# Variants of an antibody Fv against a YdeI/OmpD-like protein

The starting design is an antibody Fv: VH: QLQLQESGPGLVKPSETLTLTCTVSGGSISKEFVAWVWIRQPPGKGLEWIGHILDGLLTDYNPSLKSRVTVSVDTSKNQFSLKLNSVAATDTALYYCARAIFDSGGFYIDIWGQGTLVTVSS VL: QSALTQPASVSGSPGQSITISCTGTSSDFDDYSPVSWYQQHPGKAPELMIYKNSNRPSGVSDRFSGSKSGNTASLTISGLQAEDEADYYCSSIDDSDRIVFGGGTKLTVL

Its target is a bacterial bacteriocin resistance YdeI/OmpD-like protein: METNTSIPEDLQKLFDQKETAYKNFQSFSASSKRIILEWILKAKKTETREKRIVHTVELAERNIKANH

Modelled complex:
Amino acid sequence: METNTSIPEDLQKLFDQKETAYKNFQSFSASSKRIILEWILKAKKTETREKRIVHTVELAERNIKANH
Amino acid sequence: QLQLQESGPGLVKPSETLTLTCTVSGGSISKEFVAWVWIRQPPGKGLEWIGHILDGLLTDYNPSLKSRVTVSVDTSKNQFSLKLNSVAATDTALYYCARAIFDSGGFYIDIWGQGTLVTVSS
Amino acid sequence: QSALTQPASVSGSPGQSITISCTGTSSDFDDYSPVSWYQQHPGKAPELMIYKNSNRPSGVSDRFSGSKSGNTASLTISGLQAEDEADYYCSSIDDSDRIVFGGGTKLTVL
Repeated sequence: METNTSIPEDLQKLFDQKETAYKNFQSFSASSKRIILEWILKAKKTETREKRIVHTVELAERNIKANH
Repeated sequence: QLQLQESGPGLVKPSETLTLTCTVSGGSISKEFVAWVWIRQPPGKGLEWIGHILDGLLTDYNPSLKSRVTVSVDTSKNQFSLKLNSVAATDTALYYCARAIFDSGGFYIDIWGQGTLVTVSS
Repeated sequence: QSALTQPASVSGSPGQSITISCTGTSSDFDDYSPVSWYQQHPGKAPELMIYKNSNRPSGVSDRFSGSKSGNTASLTISGLQAEDEADYYCSSIDDSDRIVFGGGTKLTVL
């Protein structure tokens, strides 16, 4: 059984500023959220991680799944 | 279906700015999960990524060109553009615009323009 | 920076199978996006042959197959035909989310 992974602090900071993005992200399926969060986690460089986080939040604002 | 066509000058003088435009027909430039890409190929050489704009939001550029290159989108004209400043002879190449699909299963270029030759010469 | 290495040339006779390799120069190649392959005939734009390591777009012959294992992706062409003579490029997204191309392989059909 797949479960939701906790949102890392850096992603949560942006979601705190973008309530619509946060609500939309939380409405994604557990598997979609896991895929997105793993994609963010797999970034080896801080710059890449930051880009993936910004992309995730901006697409979630539009109710769109990053790395889909 | 969706087609891409490059337009712009075929001859540019050294130190000037090259501007190329790619016109998208048969589909919208505003589509999500795509990148609009510029790629070049010097005569007899391989493919070189220049830069792109992903999802209409995130630009990124080849580090070797980053100080000279800008990629932009004009949604009202259904076009995207390349600007390359301070050109030199080494910028002579076939220039392609392209569409890349960026989805959960990967990244790949599914549509290429025909290419346009740009020669940098005095 | 990460690069993808391909042999400069390969050759085969009609009816043979050949394989073109694409090797990541970093031990982190598994972090890259799945590999795509492009065929380019002289004077023409590249055309997508394989995406997501092993998928063929509609219209691409099942003589073309792709795989990726460890640090190497491979394009295999079975039943070689004269029209397969072209340049072949692999491509992926590196660990900075940037597009990379292999250097290209010239396939000659003898």

Binder residues carry H: or L: for the heavy or light chain, target residues have no prefix, and numbering is sequential along each chain. Every structure and every verdict on binding comes from computation, not measurement.

At the start, CDR-H1 rests against target I64, K65 and H68, and CDR-H3 touches N67. CDR-H2 lies along the helical residues K51, H55, L59 and R62, while the light chain meets a basic patch of K44, K45, K51 and R52. Each variant is made from, and compared with, the best design so far, called the template.

1. Is L:D28Y worth making? Not for binding, as no change is expected. Neither aspartate nor tyrosine at this CDR-L1 position keeps a consistent contact with the target, so the template stays.

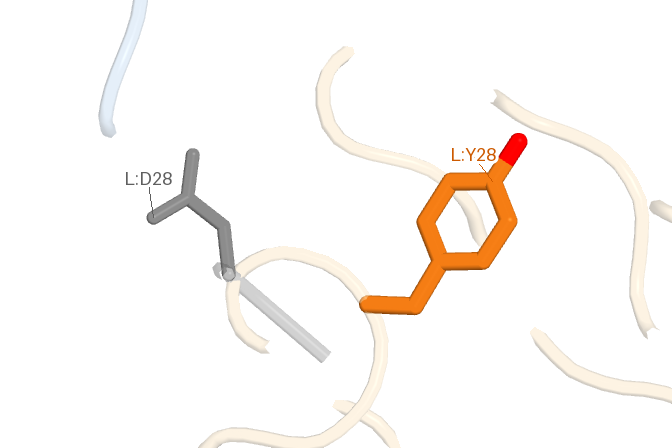
L:D28Y, with the old binder laid onto the new pose, the old side chain gray and the new one orange; target residues, blue in close-ups, are too distant to appear. Throughout, dashed lines are the polar contacts of just the one model drawn; the text goes by what most predictions agree on, which may be fewer bonds.

2. Does the H:F33L variant retain less affinity than the template? No, it is predicted to hold more. In CDR-H1, phenylalanine lies against I64, K65 and H68, whereas leucine touches only I64, and neighboring H:E32 loses its own contact with I64. These losses do not explain the gain. H:F33L joins the template.

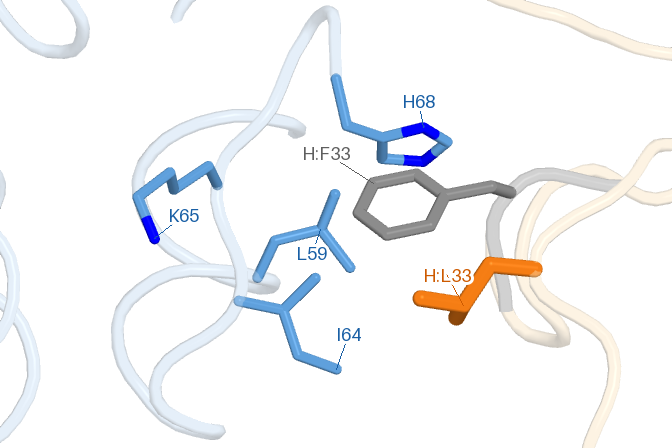
H:F33L with target L59, I64, K65 and H68.

3. How is binding affected by L:D95E? Hardly at all, by prediction. Glutamate keeps this CDR-L3 position's packing and salt bridge with K45 and its backbone hydrogen bond to T48, so either acid seems to serve. The salt bridge between L:D30 and K44 disappears without evident cost. The template keeps aspartate.

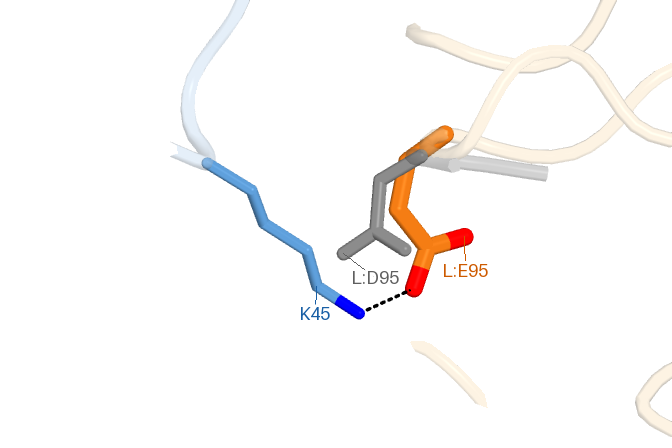
L:D95E with target K45.

4. Is H:D55S worth adopting? Probably not; binding is predicted to fall. The CDR-H2 aspartate hydrogen-bonds to target H55 and rests against L59. Serine trades these for a backbone hydrogen bond to R62, and H:S104 gains a contact with H68. The shorter, neutral side chain appears to hold the helix less well and is dropped.

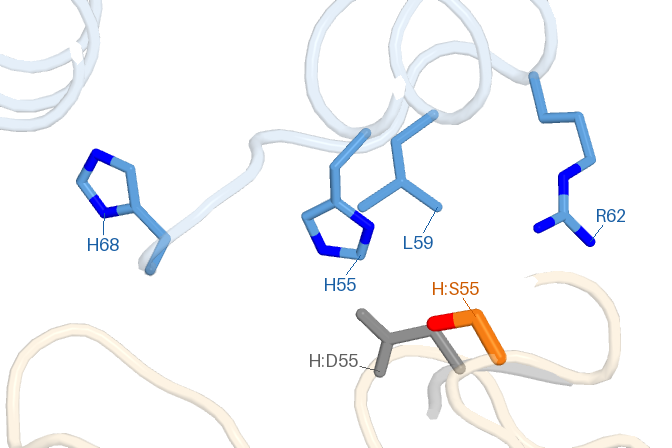
H:D55S with target H55, L59, R62 and H68.

5. Does the L:S96T/L:D97F variant retain less affinity than the template? Yes, far less is predicted. In the template's CDR-L3, L:S96 hydrogen-bonds to K45 and makes a backbone hydrogen bond to K51, while L:D97 forms a salt bridge with R52. The variant cannot be placed reliably on the target and is set aside. Losing the charge pair is a plausible cause, but neither mutation is tested alone.

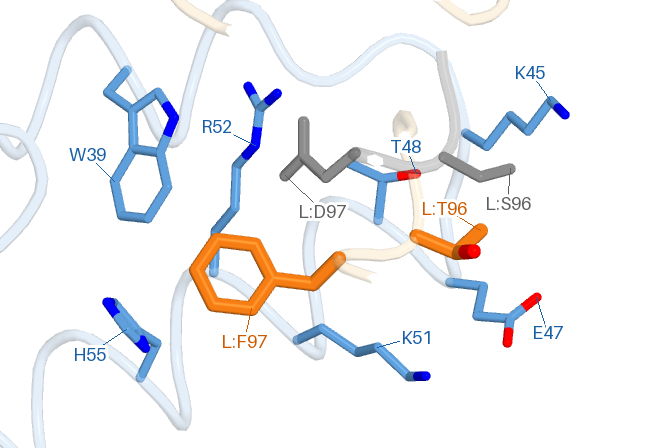
L:S96T/L:D97F with target W39, K45, E47, T48, K51, R52 and H55.

6. How is binding affected by H:D60E? Positively, with a large predicted gain. Both acids form a salt bridge from CDR-H2 to K51, but glutamate, one methylene longer, also packs against the lysine. The pose shifts: H:L33 settles onto the helical residues S32, I35 and I36, while L:Y32 leaves K42. The extra reach may let the Fv sit better while keeping its charge pair. H:D60E is carried forward.

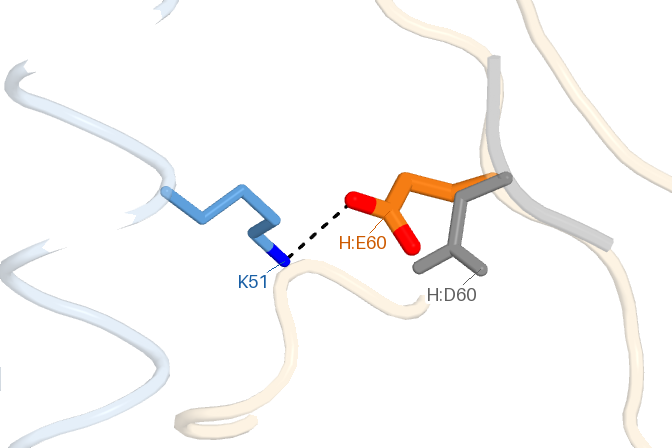
H:D60E with target K51, the old binder laid onto the new pose.

7. Would H:L57N be worthwhile? Probably not; binding is predicted to fall sharply. This CDR-H2 leucine spans target H55, E58, L59 and R62. Asparagine hydrogen-bonds to H55, E58 and R62 but packs only against R62. The new bonds probably cannot repay the lost nonpolar contact and the cost of taking an amide out of water. Leucine stays.

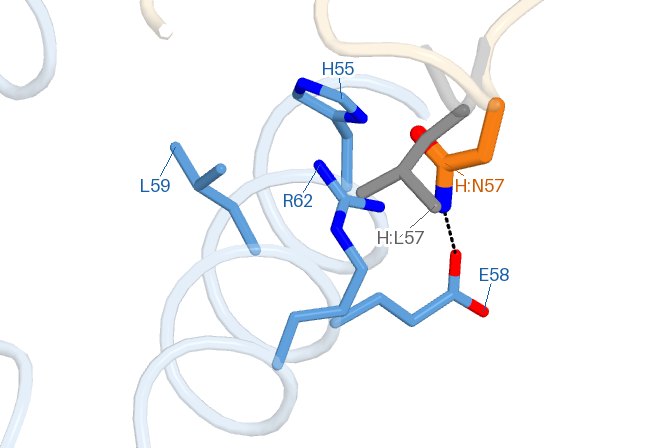
H:L57N with target H55, E58, L59 and R62.

8. Does the H:L57I variant retain less affinity than the template? No, its predicted affinity is about the same. Isoleucine covers the same target residues as leucine. Taken with the asparagine result, this suggests that nonpolar bulk matters here more than exact branching. The template is unchanged.

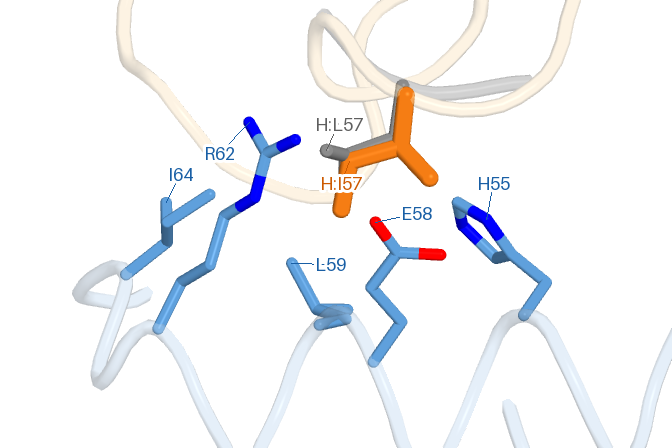
H:L57I with target H55, E58, L59, R62 and I64.

9. How is binding affected by H:L33V? Negatively, and the predicted loss is large. Leucine reaches S32, I35 and I36, while the valine variant yields no trustworthy pose and is discarded. Valine may be too short. Since phenylalanine also trails leucine, though in the earlier pose, size and shape seem to matter at this position.

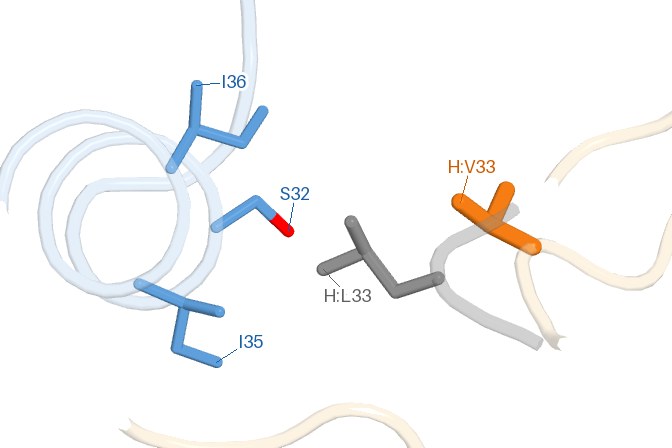
H:L33V laid onto the earlier design's pose, with target S32, I35 and I36.

10. Is L:D28V/L:D95M worth making? Probably not; weaker binding is expected. In the current pose, L:D28 makes a backbone hydrogen bond to K44, which valine lacks. L:D95 hydrogen-bonds to the backbone of K44 and K45 and lies against both and T48. Methionine keeps only the K44 packing and a backbone hydrogen bond to T48. A looser hold on this target loop may explain the decline, though the two effects cannot be separated. Neither mutation is kept.

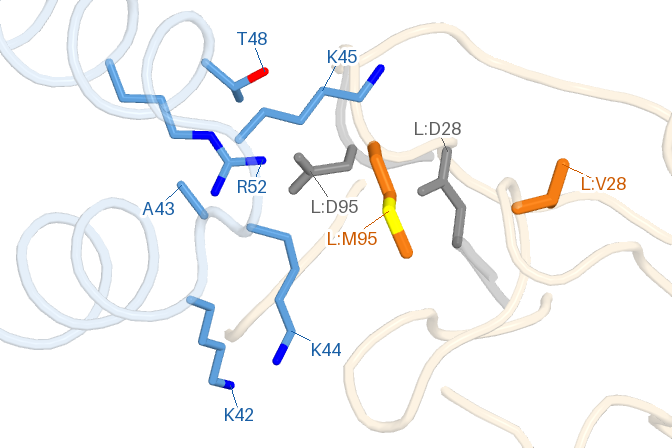
L:D28V/L:D95M with target K42, A43, K44, K45, T48 and R52.

11. Does the H:E32L variant retain less affinity than the template? No, it is computed to hold more. The CDR-H1 glutamate touches only target L59. Leucine adds F28 and A66, and H:L57 gains a contact with I64. This nonpolar patch presumably suits a hydrocarbon side chain better than a charged one. H:E32L enters the template.

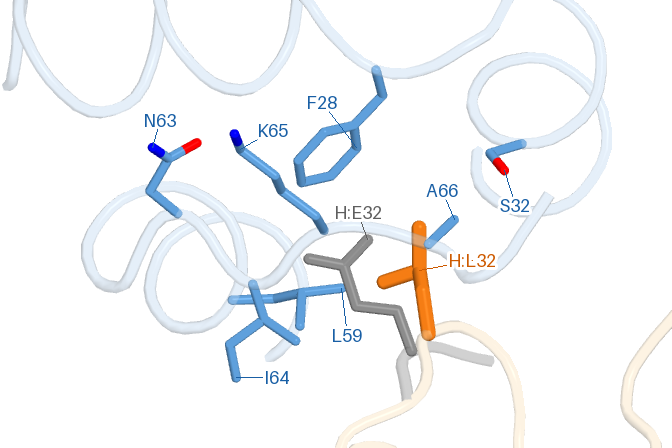
H:E32L with target F28, S32, L59, N63, I64, K65 and A66.

12. How is binding affected by H:K31L/H:L32M? It isn't, really, in the prediction. Leucine at H:31 meets N67 just as lysine does. Methionine at H:32 keeps F28, L59 and A66, adding packing and a backbone-to-backbone hydrogen bond with K65. The extra contacts bring no net benefit, and the template stands.

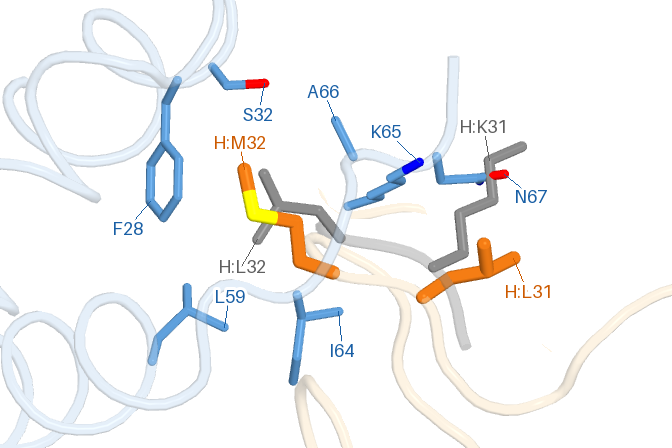
H:K31L/H:L32M with target F28, S32, L59, I64, K65, A66 and N67.

13. Is H:L32F worth adopting? Not for binding, which is expected to stay level. Phenylalanine keeps target F28 and L59 and exchanges A66 for S32, while H:L57 loses I64. The patch seems to accept several sizable nonpolar side chains. Leucine remains.

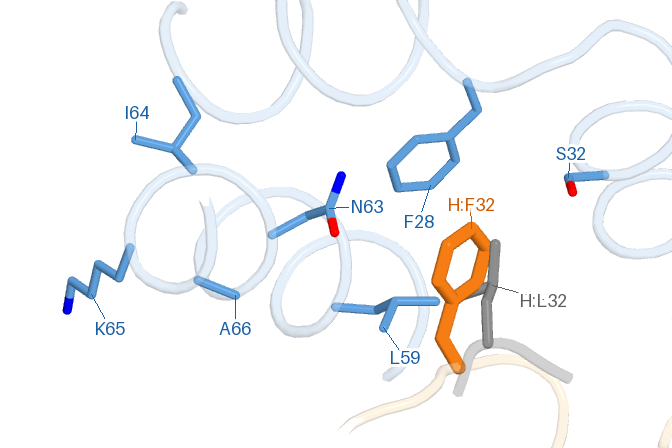
H:L32F with target F28, S32, L59, N63, I64, K65 and A66.

14. Does the H:L58N variant retain less affinity than the template? Yes, it is predicted to retain far less. This CDR-H2 leucine lies against target K51 and H55. Asparagine still touches H55 and hydrogen-bonds to it, but loses K51. Elsewhere, H:L32 leaves A66, H:F102 leaves I35, and L:S96 loses its backbone hydrogen bond to K51. The leucine may help seat the wider interface, and it stays.

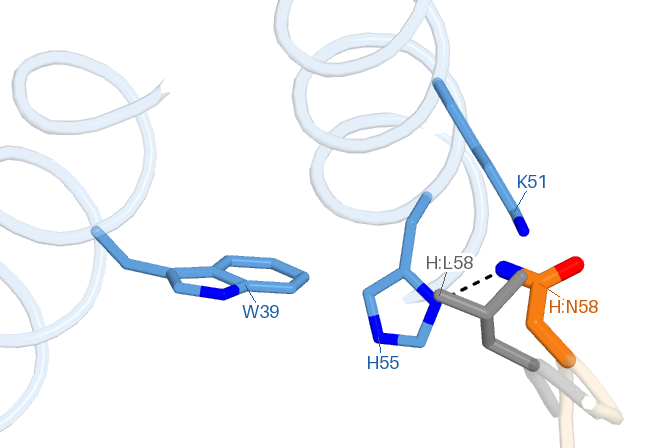
H:L58N with target W39, K51 and H55.

15. How is binding affected by H:L58D/L:D30S? Negatively, with a steep predicted drop. Aspartate at H:58 touches and hydrogen-bonds to target H55, but loses K51 and brings a negative charge near E58. In CDR-L1, serine only grazes K44, where L:D30 forms a salt bridge. CDR-H1 also shifts: H:L32 trades F28 for S32 and I36, and H:L33 trades those two for W39. The result fits a need for nonpolar packing at H:58, though the lost salt bridge may contribute. Both mutations are dropped.

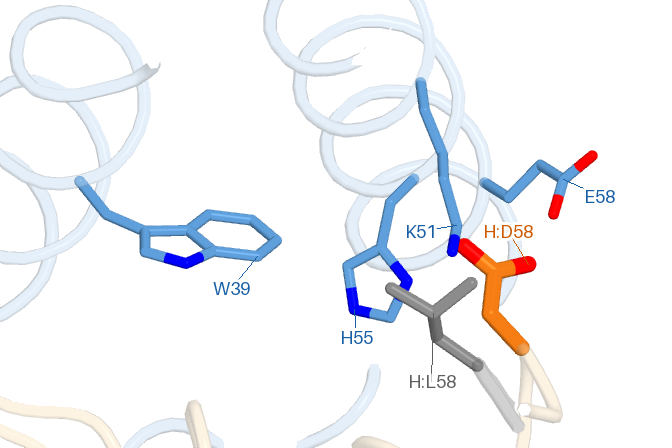
H:L58D with target W39, K51, H55 and E58.

16. Would H:F102L/L:D28W be worthwhile? Probably, yes. A gain in binding is predicted. In CDR-H3, leucine keeps phenylalanine's contact with W39 but gives up I35. Tryptophan makes a backbone hydrogen bond to K44, which L:D28 only brushes in this template. L:S33 also gains a hydrogen bond to K44, while L:D95 loses its bonds to the backbone of K44 and K45, and H:L57 leaves I64. Neither mutation can be credited alone, and both are kept.

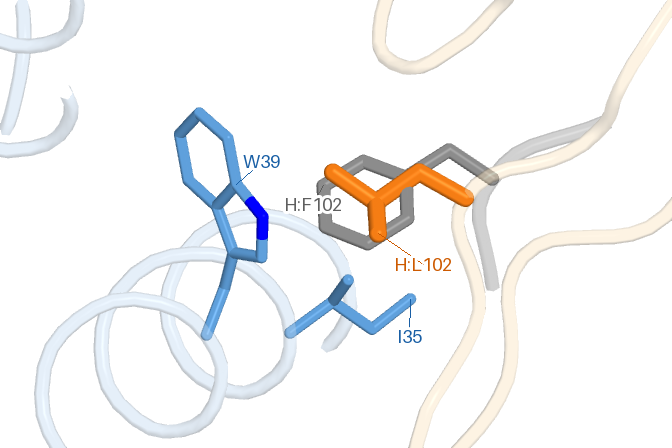
H:F102L with target I35 and W39.

The best design carries H:E32L/H:F33L/H:D60E/H:F102L/L:D28W and is predicted to bind far better than the start, with a confidently modelled interface. Its sequence is: VH: QLQLQESGPGLVKPSETLTLTCTVSGGSISKLLVAWVWIRQPPGKGLEWIGHILDGLLTEYNPSLKSRVTVSVDTSKNQFSLKLNSVAATDTALYYCARAILDSGGFYIDIWGQGTLVTVSS VL: QSALTQPASVSGSPGQSITISCTGTSSWFDDYSPVSWYQQHPGKAPELMIYKNSNRPSGVSDRFSGSKSGNTASLTISGLQAEDEADYYCSSIDDSDRIVFGGGTKLTVL

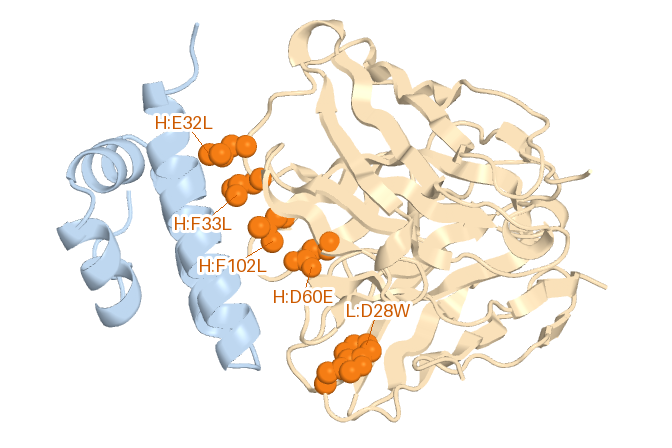
The final complex, with the target pale blue, the binder pale orange and side chains that differ from the start as orange spheres.

The predictions favor a binder that lays nonpolar side chains on this target's helices and sets acids against its basic patch. In CDR-H1, that means leucine at H:33 against I35 and I36, and leucine, methionine or phenylalanine at H:32 against F28 and L59. In CDR-H2, it means leucine or isoleucine at H:57, leucine at H:58, aspartate at H:55 to bond with target H55, and glutamate at H:60 to pair with K51. H:L54 and H:L102 cover W39, although H:L102 is supported only together with L:W28. On the light chain, the favored arrangement has L:D30 facing K44, either acid at L:95 and serine at L:96 facing K45, and L:D97 facing R52.

The predictions disfavor polar replacements at H:57 or H:58, even those that add hydrogen bonds, as well as valine or phenylalanine at H:33, serine at H:55, and paired mutations that remove the acid at L:30, L:95 or L:97.